# Nanobody design review: a NIPSNAP domain-containing protein

A single tryptophan, set among helical leucines, is the landmark of this site on a NIPSNAP domain-containing protein from Pseudomonadota. The same surface offers several arginines, a phenylalanine and a stretch of strand. The binder is a nanobody (VHH). All structures and binding effects described here come from computational prediction, and none has been measured in a laboratory.

Target sequence: MIVEMRTYSLTPGSVSKWLRLYEEKGFPVHKEILGNLIGYFHTEIGDVNEVIHMWGYESFEDRQQRRAQLAKHADWQAFLADALPILQTQQIKILSCATFSPIR

Starting nanobody: QVQLQESGGGLVQPGGSLRLSCAASGSTFRIDDSGWYRQAPGKQRELVAAIISDGSTKYADSVKGRFTISRDNAKNTVYLQMNSLKPEDTAVYYCTADLAYLDAAYWGQGTQVTVSS

This is the structural model for those sequences.
């Protein structure tokens, strides 16, 4: 399993707005298509305008196939139209699991 | 709508070189993370090379030292330089790209690369 960690920096003060929008319009289709949400977090102390989410995939090929389905989905496209004005930057890391990790 | 178009495929002798190009058109979004995959007849599609937003690259072991992925942000284009080609490199090569800030991927139609004597 590989793990994708996505860190989004949002417009200041918009984390609650992002989480409501995502839960209502983005998460159902995102979860349905990607399938393996490891966790979805927002910063309590530190860079407080960030959300961090992690998704598991079987392989790079599995990741690209699922994300291609997402690109075609009308609900995902509609979510992005509302969400992109709030999103300032993103950072992405693709991780391998250590043998001792409880998530592997 | 976003369209990825590959070019530069063809027939080449063993030891030869090809340069593949993948251009994104019909979009206001930049190419971000991108890559090249290949599929030989009867096989699953496999990663060949990837380049991510910070410029970091990854290569399949079978192509390391022979293939180089690069990106031209001004042209919104990704390249794959393929040197020292082998018959085993024969496949349809597909470009894939994320567009900036979308958690979604796009694929091109594919370009045939054939390496034969």
């Amino acid at each position: 399993m590989i793990v994708e960690m996505r860190t989004y920096s949002l417009t200041p003060g918009s984390v609650s707005k992002w989480l409501r929008l995502y839960e209502e319009k983005g998460f159902p289709v995102h979860k349905e298509i990607l399938g393996n949400l490891i966790g979805y977090f927002h910063t309590e102390i530190g860079d407080v305008n960030e959300v961090i989410h992690m998704w598991g995939y079987e392989s790079f090929e599995d990741r690209q196939q699922r994300r291609a389905q997402l690109a075609k989905h009308a609900d995902w496209q509609a979510f992005l139209a509302d969400a992109l004005p709030i999103l300032q930057t993103q950072q992405i890391k693709i991780l391998s699991c250590a043998t001792f990790s409880p998530i592997r | 709508q976003v369209q990825l178009q590959e070019s530069g495929g063809g027939l080449v002798q063993p030891g030869g070189s090809l340069r593949l190009s993948c251009a994104a058109s019909g979009s206001t979004f930049r190419i971000d993370d991108s890559g090249w995959y290949r599929q030989a007849p009867g096989k699953q599609r496999e990663l060949v090379a990837a380049i991510i937003s910070d410029g970091s690259t990854k290569y399949a072991d079978s192509v390391k030292g022979r293939f180089t992925i690069s990106r031209d942000n001004a042209k919104n284009t990704v390249y794959l330089q393929m040197n020292s080609l082998k018959p085993e490199d024969t496949a349809v090569y597909y470009c894939t790209a994320d567009l900036a800030y979308l958690d979604a991927a796009y694929w091109g139609q594919g370009t045939q690369v054939t390496v034969s004597s």

Residues are numbered sequentially along each chain, not by an antibody scheme. At the start, the binder's framework meets the target's Phe60, Glu61 and Gln64, while CDR3 stretches from the target's Arg63 and Arg67 past Leu80 and Leu84 to Gln90. Each candidate carries substitutions in the binder and is compared with the parent sequence, the best design up to that point.

## CDR3 on the helical face

Leu102→Asp is predicted to be neutral, and the parent sequence stays. The leucine rests on the target's Leu80 and Leu84. Aspartate keeps the Leu80 contact and hydrogen bonds to the target's Trp76, while the binder's Tyr101 gains a hydrogen bond to the backbone of Gln88. The new polar contacts may offset the lost hydrophobic one.

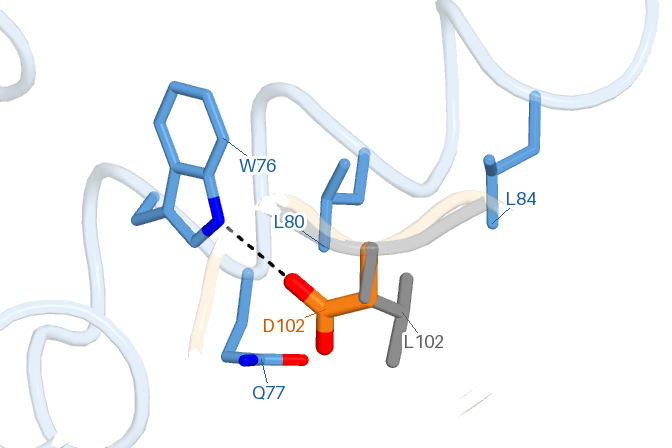
Leu102→Asp near Trp76, Leu80 and Leu84, with the old side chain in gray, the new one in orange and target residues in blue. Only one of the repeated predictions is pictured each time, with dashes for its possible hydrogen bonds; a bond that most other predictions lack is treated as absent in the text.

Asp98→Thr together with Ala104→Ile is expected to hurt binding, and neither is kept. In the parent, Asp98 forms salt bridges with the target's Arg63 and Arg67, and Ala104 lies against its Leu70 and Ala71. The candidate cannot be placed reliably on the target. Lost charge pairing and added bulk are both plausible causes, and this pair does not separate them.

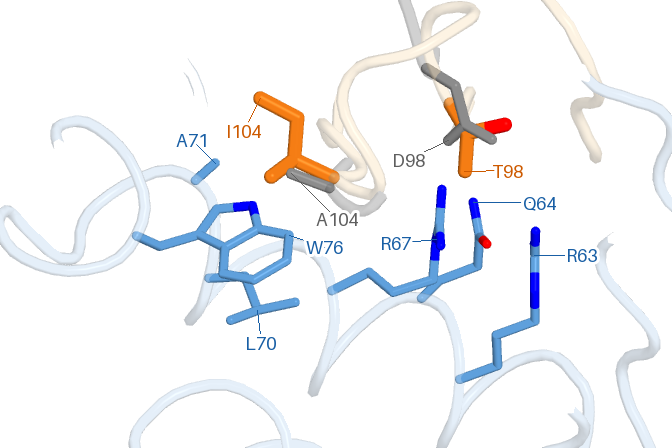
Asp98→Thr and Ala104→Ile, shown with the target's Arg63, Arg67, Leu70 and Ala71.

## Aromatic positions and the surface around Phe60

Asp33→Tyr is predicted to boost binding greatly, and it enters the parent sequence. The CDR1 aspartate only grazes the target's Arg63 and Ile92, whereas tyrosine lies against Phe60, Gln64 and Ile94. A ring probably suits this largely nonpolar patch better than a short carboxylate, which is costly to strip of water. The framework adjusts too: the binder's Arg45 gains a salt bridge with the target's Glu61, and its Tyr37 shifts a hydrogen bond from the backbone of Phe60 to that of Glu61.

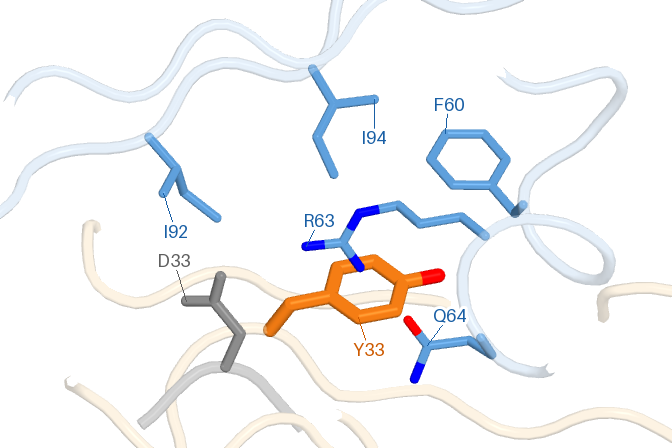
Asp33→Tyr among the target's Phe60, Arg63, Gln64, Ile92 and Ile94.

Tyr101→Phe leaves predicted binding essentially unchanged and is not adopted here. Either ring sits on the target's Leu87, Thr89 and Gln90, with the same hydrogen bond from the binder's backbone to Gln90. The hydroxyl appears dispensable.

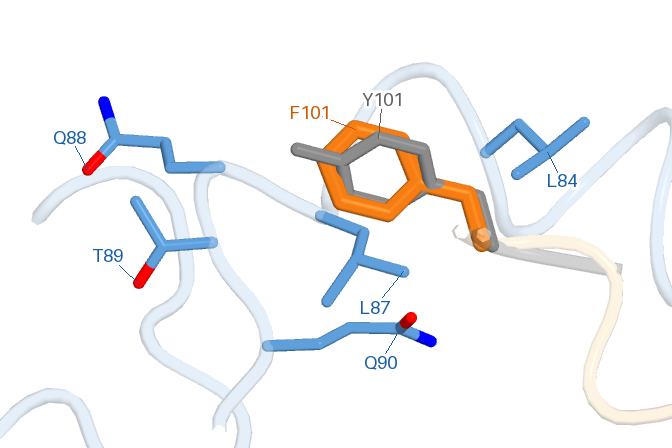
Tyr101→Phe beside the target's Leu87, Thr89 and Gln90.

Tyr33→Trp is disfavored by the calculation, so tyrosine remains. Tryptophan retains the contacts with the target's Phe60, Gln64 and Ile94 and adds Ile92. These contacts do not explain the decline, though the larger ring may fit less comfortably.

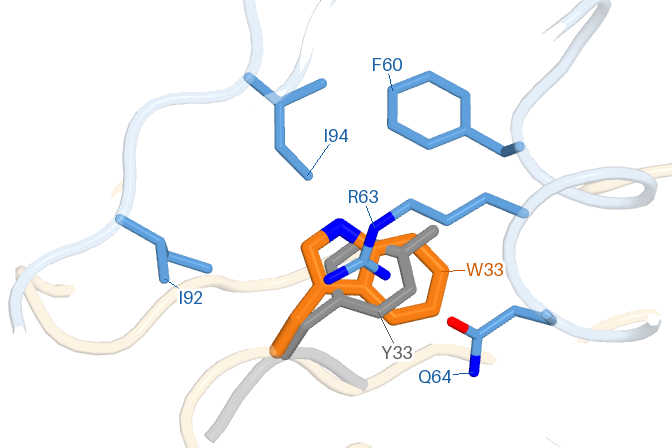
Tyr33→Trp with the target's Phe60, Gln64, Ile92 and Ile94.

Tyr33→Phe with Ala105→Gly is predicted to be neutral, leaving the parent sequence in place. Phenylalanine stays on the target's Phe60 but trades Gln64 and Ile94 for Arg63 and Ile92. Glycine preserves the main-chain hydrogen bond to the target's Arg67 while giving up alanine's packing on Gln64 and Arg67, and the binder's Thr96 loses its hydrogen bond to Gln64. Both substitutions may be tolerated, or their effects may cancel.

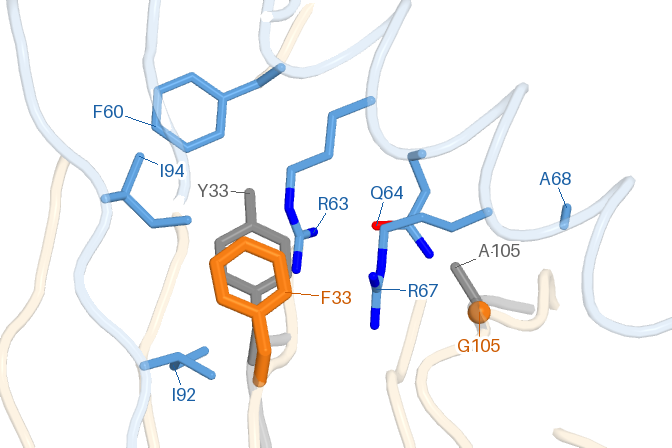
Tyr33→Phe and Ala105→Gly near the target's Phe60, Arg63, Gln64, Arg67 and Ile92.

Lys58→Ser is predicted to weaken binding and is set aside. This CDR2 lysine leans on the target's Phe60, while serine makes no lasting contact. The binder's Arg45 also loses its salt bridge to the target's Glu61, and Tyr37 its hydrogen bond to that residue's backbone. Lysine's long aliphatic stem may both cover the ring and steady the adjoining framework.

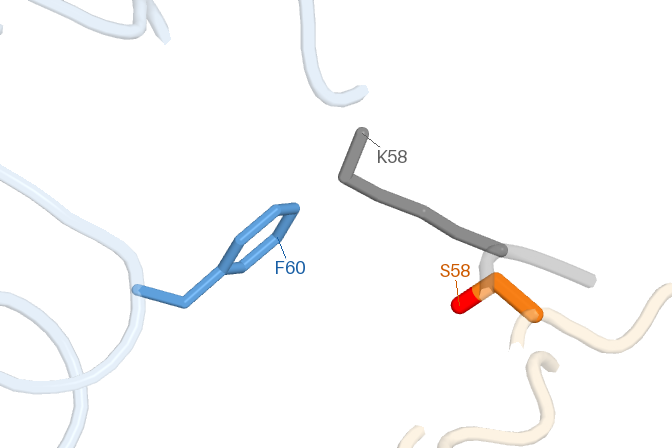
Lys58→Ser next to the target's Phe60.

## CDR3 and CDR2 between the helices and the strand

Ala104→Tyr is strongly disfavored by the calculation, and alanine stays. Alanine touches only the target's Ala71 in this parent, while tyrosine also reaches Leu70, Trp76 and Leu80. The binder's neighboring residues suffer, however: Tyr101 loses its backbone hydrogen bond to Gln90, Ala105 leaves Gln64, and Tyr106 leaves Ala71. The ring seems to make room for itself by displacing the loop, which would explain why broader contact at one position does not pay.

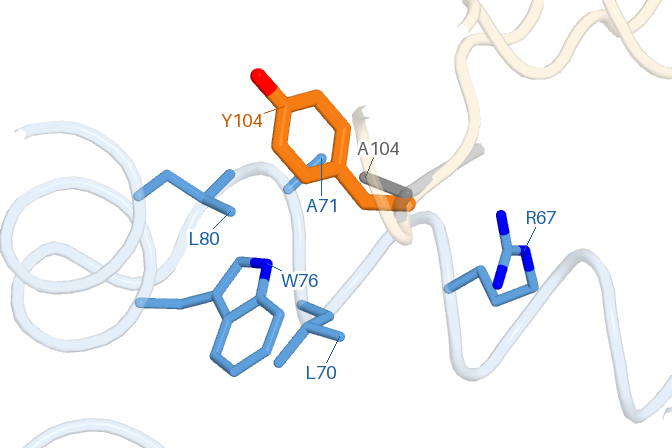
Ala104→Tyr among the target's Leu70, Ala71, Trp76 and Leu80.

Asp98→Glu combined with Tyr101→Phe is expected to help, and both pass into the parent sequence. Glutamate keeps the salt bridges to the target's Arg63 and Arg67 and now also packs along Arg67, although it lacks aspartate's hydrogen bond to Gln64 and is still near the like-charged Glu4. Phe101 extends its contacts to the target's Leu84 and Gln88, and the binder's Phe29 settles on Leu84, while Tyr33 comes away from Phe60. Since Tyr101→Phe alone is neutral on the same parent, the gain probably comes from the longer acid or from the pairing.

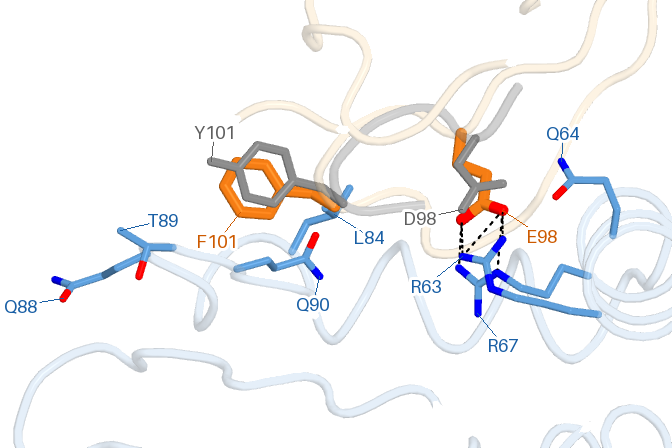
Asp98→Glu and Tyr101→Phe with the target's Arg63, Arg67, Leu84, Gln88 and Gln90.

Ile52→Leu is predicted to strengthen binding and is carried forward. In CDR2, isoleucine scarcely reaches the target's Ile92, but leucine packs against it. The two are isomers, so the benefit likely lies in shape, with leucine branching farther from the backbone.

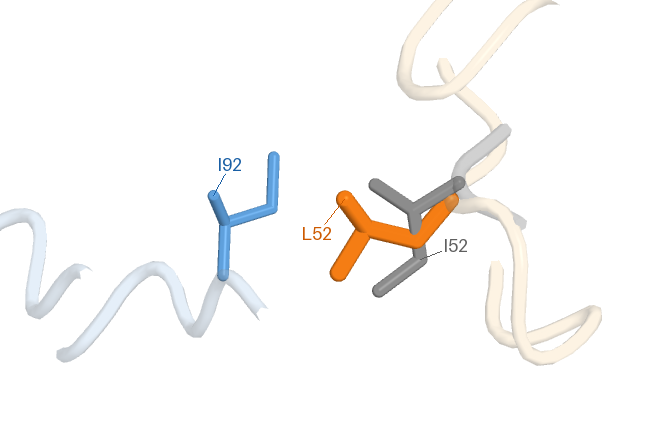
Ile52→Leu facing the target's Ile92.

A candidate carrying Thr96→His, Phe101→Val, Asp103→Leu and Ala105→Glu is predicted to be highly deleterious and is dropped. No dependable binding pose emerges. In the parent, Thr96 hydrogen bonds to the target's Gln64, Phe101 covers the surface from Leu84 to Gln90, and Ala105 sits on Arg67 and Ala68. Asp103 forms a salt bridge with the target's Arg6 and hydrogen bonds to Tyr8 and Gln90. With so much disturbed at once, no single substitution can be blamed.

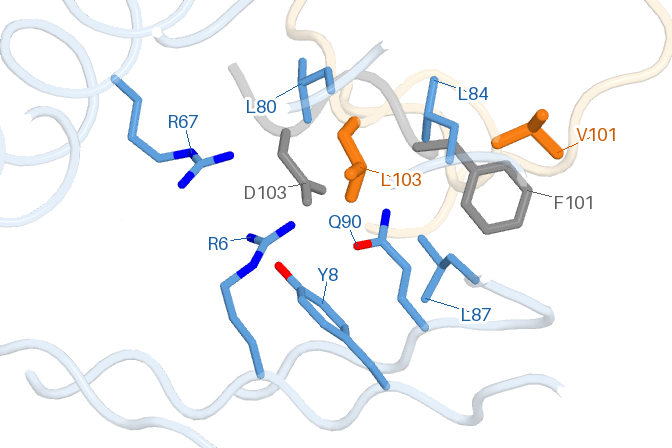
Phe101→Val and Asp103→Leu near the target's Arg6, Tyr8, Leu84, Leu87 and Gln90.

Phe101→Asn on its own is predicted to diminish binding sharply, so phenylalanine is retained. The ring spans the target's Leu84, Leu87, Gln88, Thr89 and Gln90, whereas asparagine merely brushes Leu80, Leu84 and Gln90. The backbone hydrogen bond to Gln90 disappears, as does the contact between the binder's Phe29 and Leu84. Given that tyrosine and phenylalanine perform alike, this patch seems to need a broad aromatic face that a small amide cannot supply.

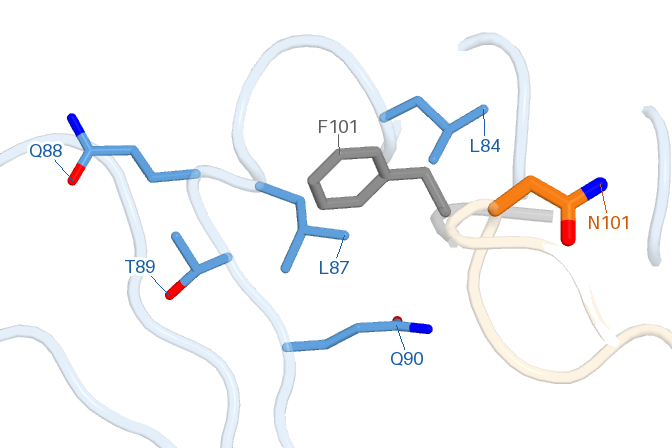
Phe101→Asn beside the target's Leu84, Leu87, Gln88, Thr89 and Gln90.

## The loops around Gln90, Ile92 and the arginines

Together, Asp32→Arg, Phe101→Ile, Ala104→Leu and Tyr106→Ser are expected to hurt binding severely, and the parent sequence stands. The prediction gives no trustworthy placement for this candidate. In the parent, Asp32 is only marginally in contact with the target's Gln90 and Ile92, Ala104 meets Leu70 and Ala71, and Tyr106 rests on Ala71. Removing the ring at 101 and enlarging 104 both echo earlier unfavorable substitutions, but their shares here are unknown.

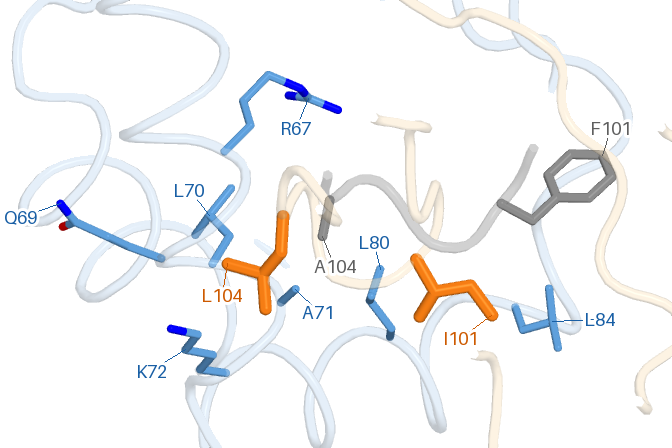
Phe101→Ile and Ala104→Leu, laid onto the parent's pose, with the target's Leu70, Ala71, Leu80 and Leu84.

For Ala100→Ser, the calculation shows no appreciable change in binding, and alanine stays. Both small side chains fall just short of real contact with the target's Gln90. The binder's Glu98 picks up a hydrogen bond to Gln64, without evident benefit.

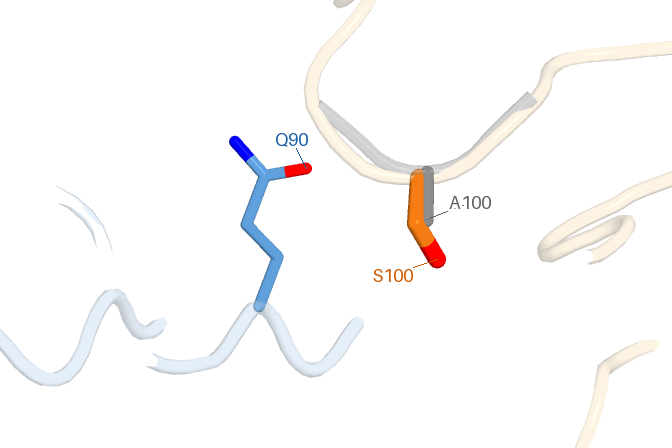
Ala100→Ser near the target's Gln90.

The combination of Tyr33→Gly, Leu52→Val, Phe101→Arg and Tyr106→Leu is predicted to weaken binding greatly and is not kept. In the parent, Tyr33 lies on the target's Ile92 and Ile94, Leu52 on Ile92, Phe101 on the patch around Leu87, and Tyr106 on Ala71. The candidate has no well-defined pose. Losing several rings and shortening the leucine probably removes too much nonpolar surface, though the effects cannot be assigned individually.

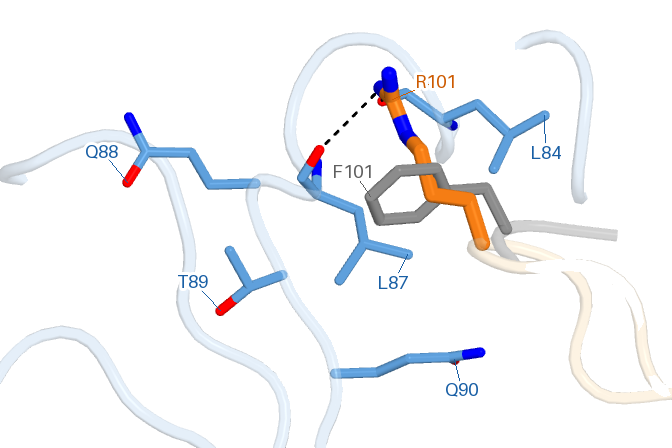
Phe101→Arg with the target's Leu84, Leu87, Gln88, Thr89 and Gln90.

Asp32→Ile, Ser34→Gly, Ala100→Leu and Asp103→Gly are jointly predicted to be beneficial, and this candidate becomes the parent sequence. Ile32 packs on the target's Ile92 and Leu100 on its Gln90, where their predecessors hardly make contact. Position 34 has no persistent contact either way. Gly103 gives up aspartate's links to the target's Arg6, Tyr8 and Gln90 and its packing on Trp76 and Leu80, forming a backbone hydrogen bond to Arg67 instead. The backbone hydrogen bond to Trp76 now comes from the binder's Leu102. Better nonpolar coverage and a more adaptable loop may outweigh the lost contacts, but no substitution can take the credit alone.

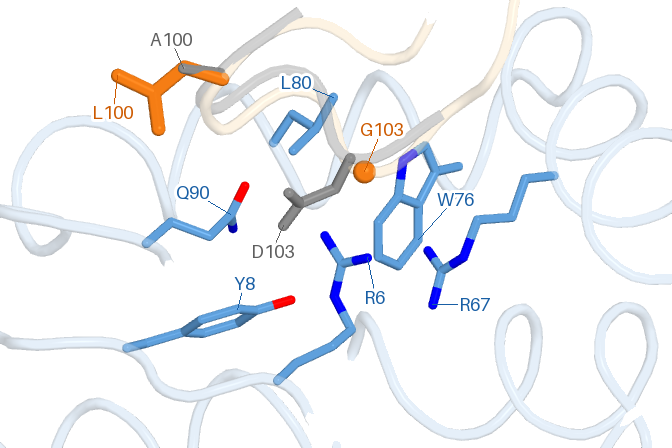
Ala100→Leu and Asp103→Gly near the target's Arg6, Tyr8, Arg67, Trp76 and Gln90.

Glu98→Gly is predicted to diminish binding drastically, and glutamate is retained. In this parent it forms salt bridges with the target's Arg6 and Arg63. Glycine holds no stable contact, and the nanobody adopts a different pose. The acid appears to anchor CDR3 among the arginines, a role that outweighs any repulsion from the target's nearby Glu4.

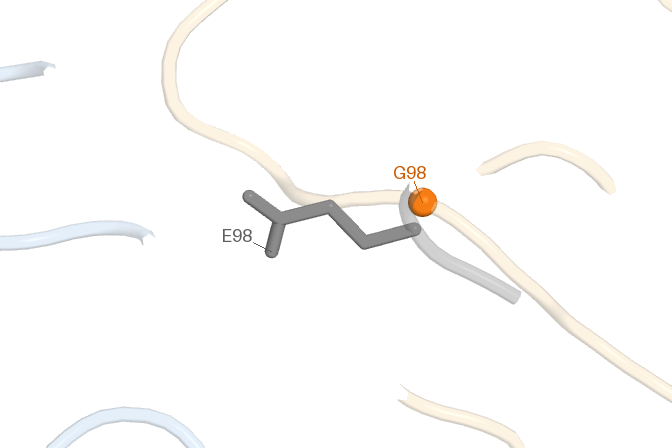
Glu98→Gly, with the parent binder laid onto the new pose and no target residue close enough to be drawn.

## The resulting complex

The best design overall carries Asp32→Ile, Asp33→Tyr, Ser34→Gly, Ile52→Leu, Asp98→Glu, Ala100→Leu, Tyr101→Phe and Asp103→Gly. The calculation favors it over the starting nanobody by a wide margin and models its interface with confidence.

Final sequence: QVQLQESGGGLVQPGGSLRLSCAASGSTFRIIYGGWYRQAPGKQRELVAAILSDGSTKYADSVKGRFTISRDNAKNTVYLQMNSLKPEDTAVYYCTAELLFLGAAYWGQGTQVTVSS

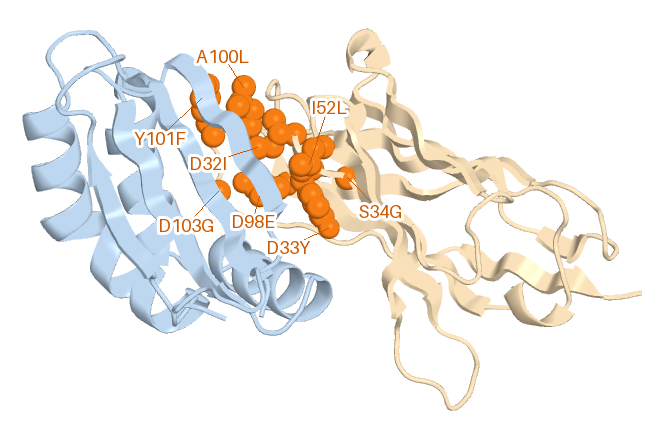
The whole final complex, with the target in pale blue, the binder in pale orange and side chains that differ from the start as orange spheres.

## What this target wants from a binder

The predictions favor an acidic side chain at binder position 98, probably best as glutamate, facing the target's Arg6, Arg63 and Arg67. They also favor an aromatic ring at 101, either phenylalanine or tyrosine, across the target's Leu84 to Gln90. At 33, tyrosine is preferred to aspartate or tryptophan, and phenylalanine appears tolerable.

Near the target's Ile92, the predictions prefer leucine to isoleucine at binder position 52, although that contact does not stand out in the final model. Ile32, Gly34, Leu100 and Gly103 are supported only as a group. The binder's Lys58 is worth keeping on the target's Phe60, and the final model is also held by Tyr37 and Arg45 at Glu61 and by Thr96 and Trp107 at Gln64.

The calculations argue against bulk at 104, where alanine fits beside the target's Leu70 and Ala71, and against removing the charge at 98, the ring at 101 or the long side chain at 58. Extra contacts are no guarantee of stronger predicted binding, especially when they cost neighboring residues their hold on the target.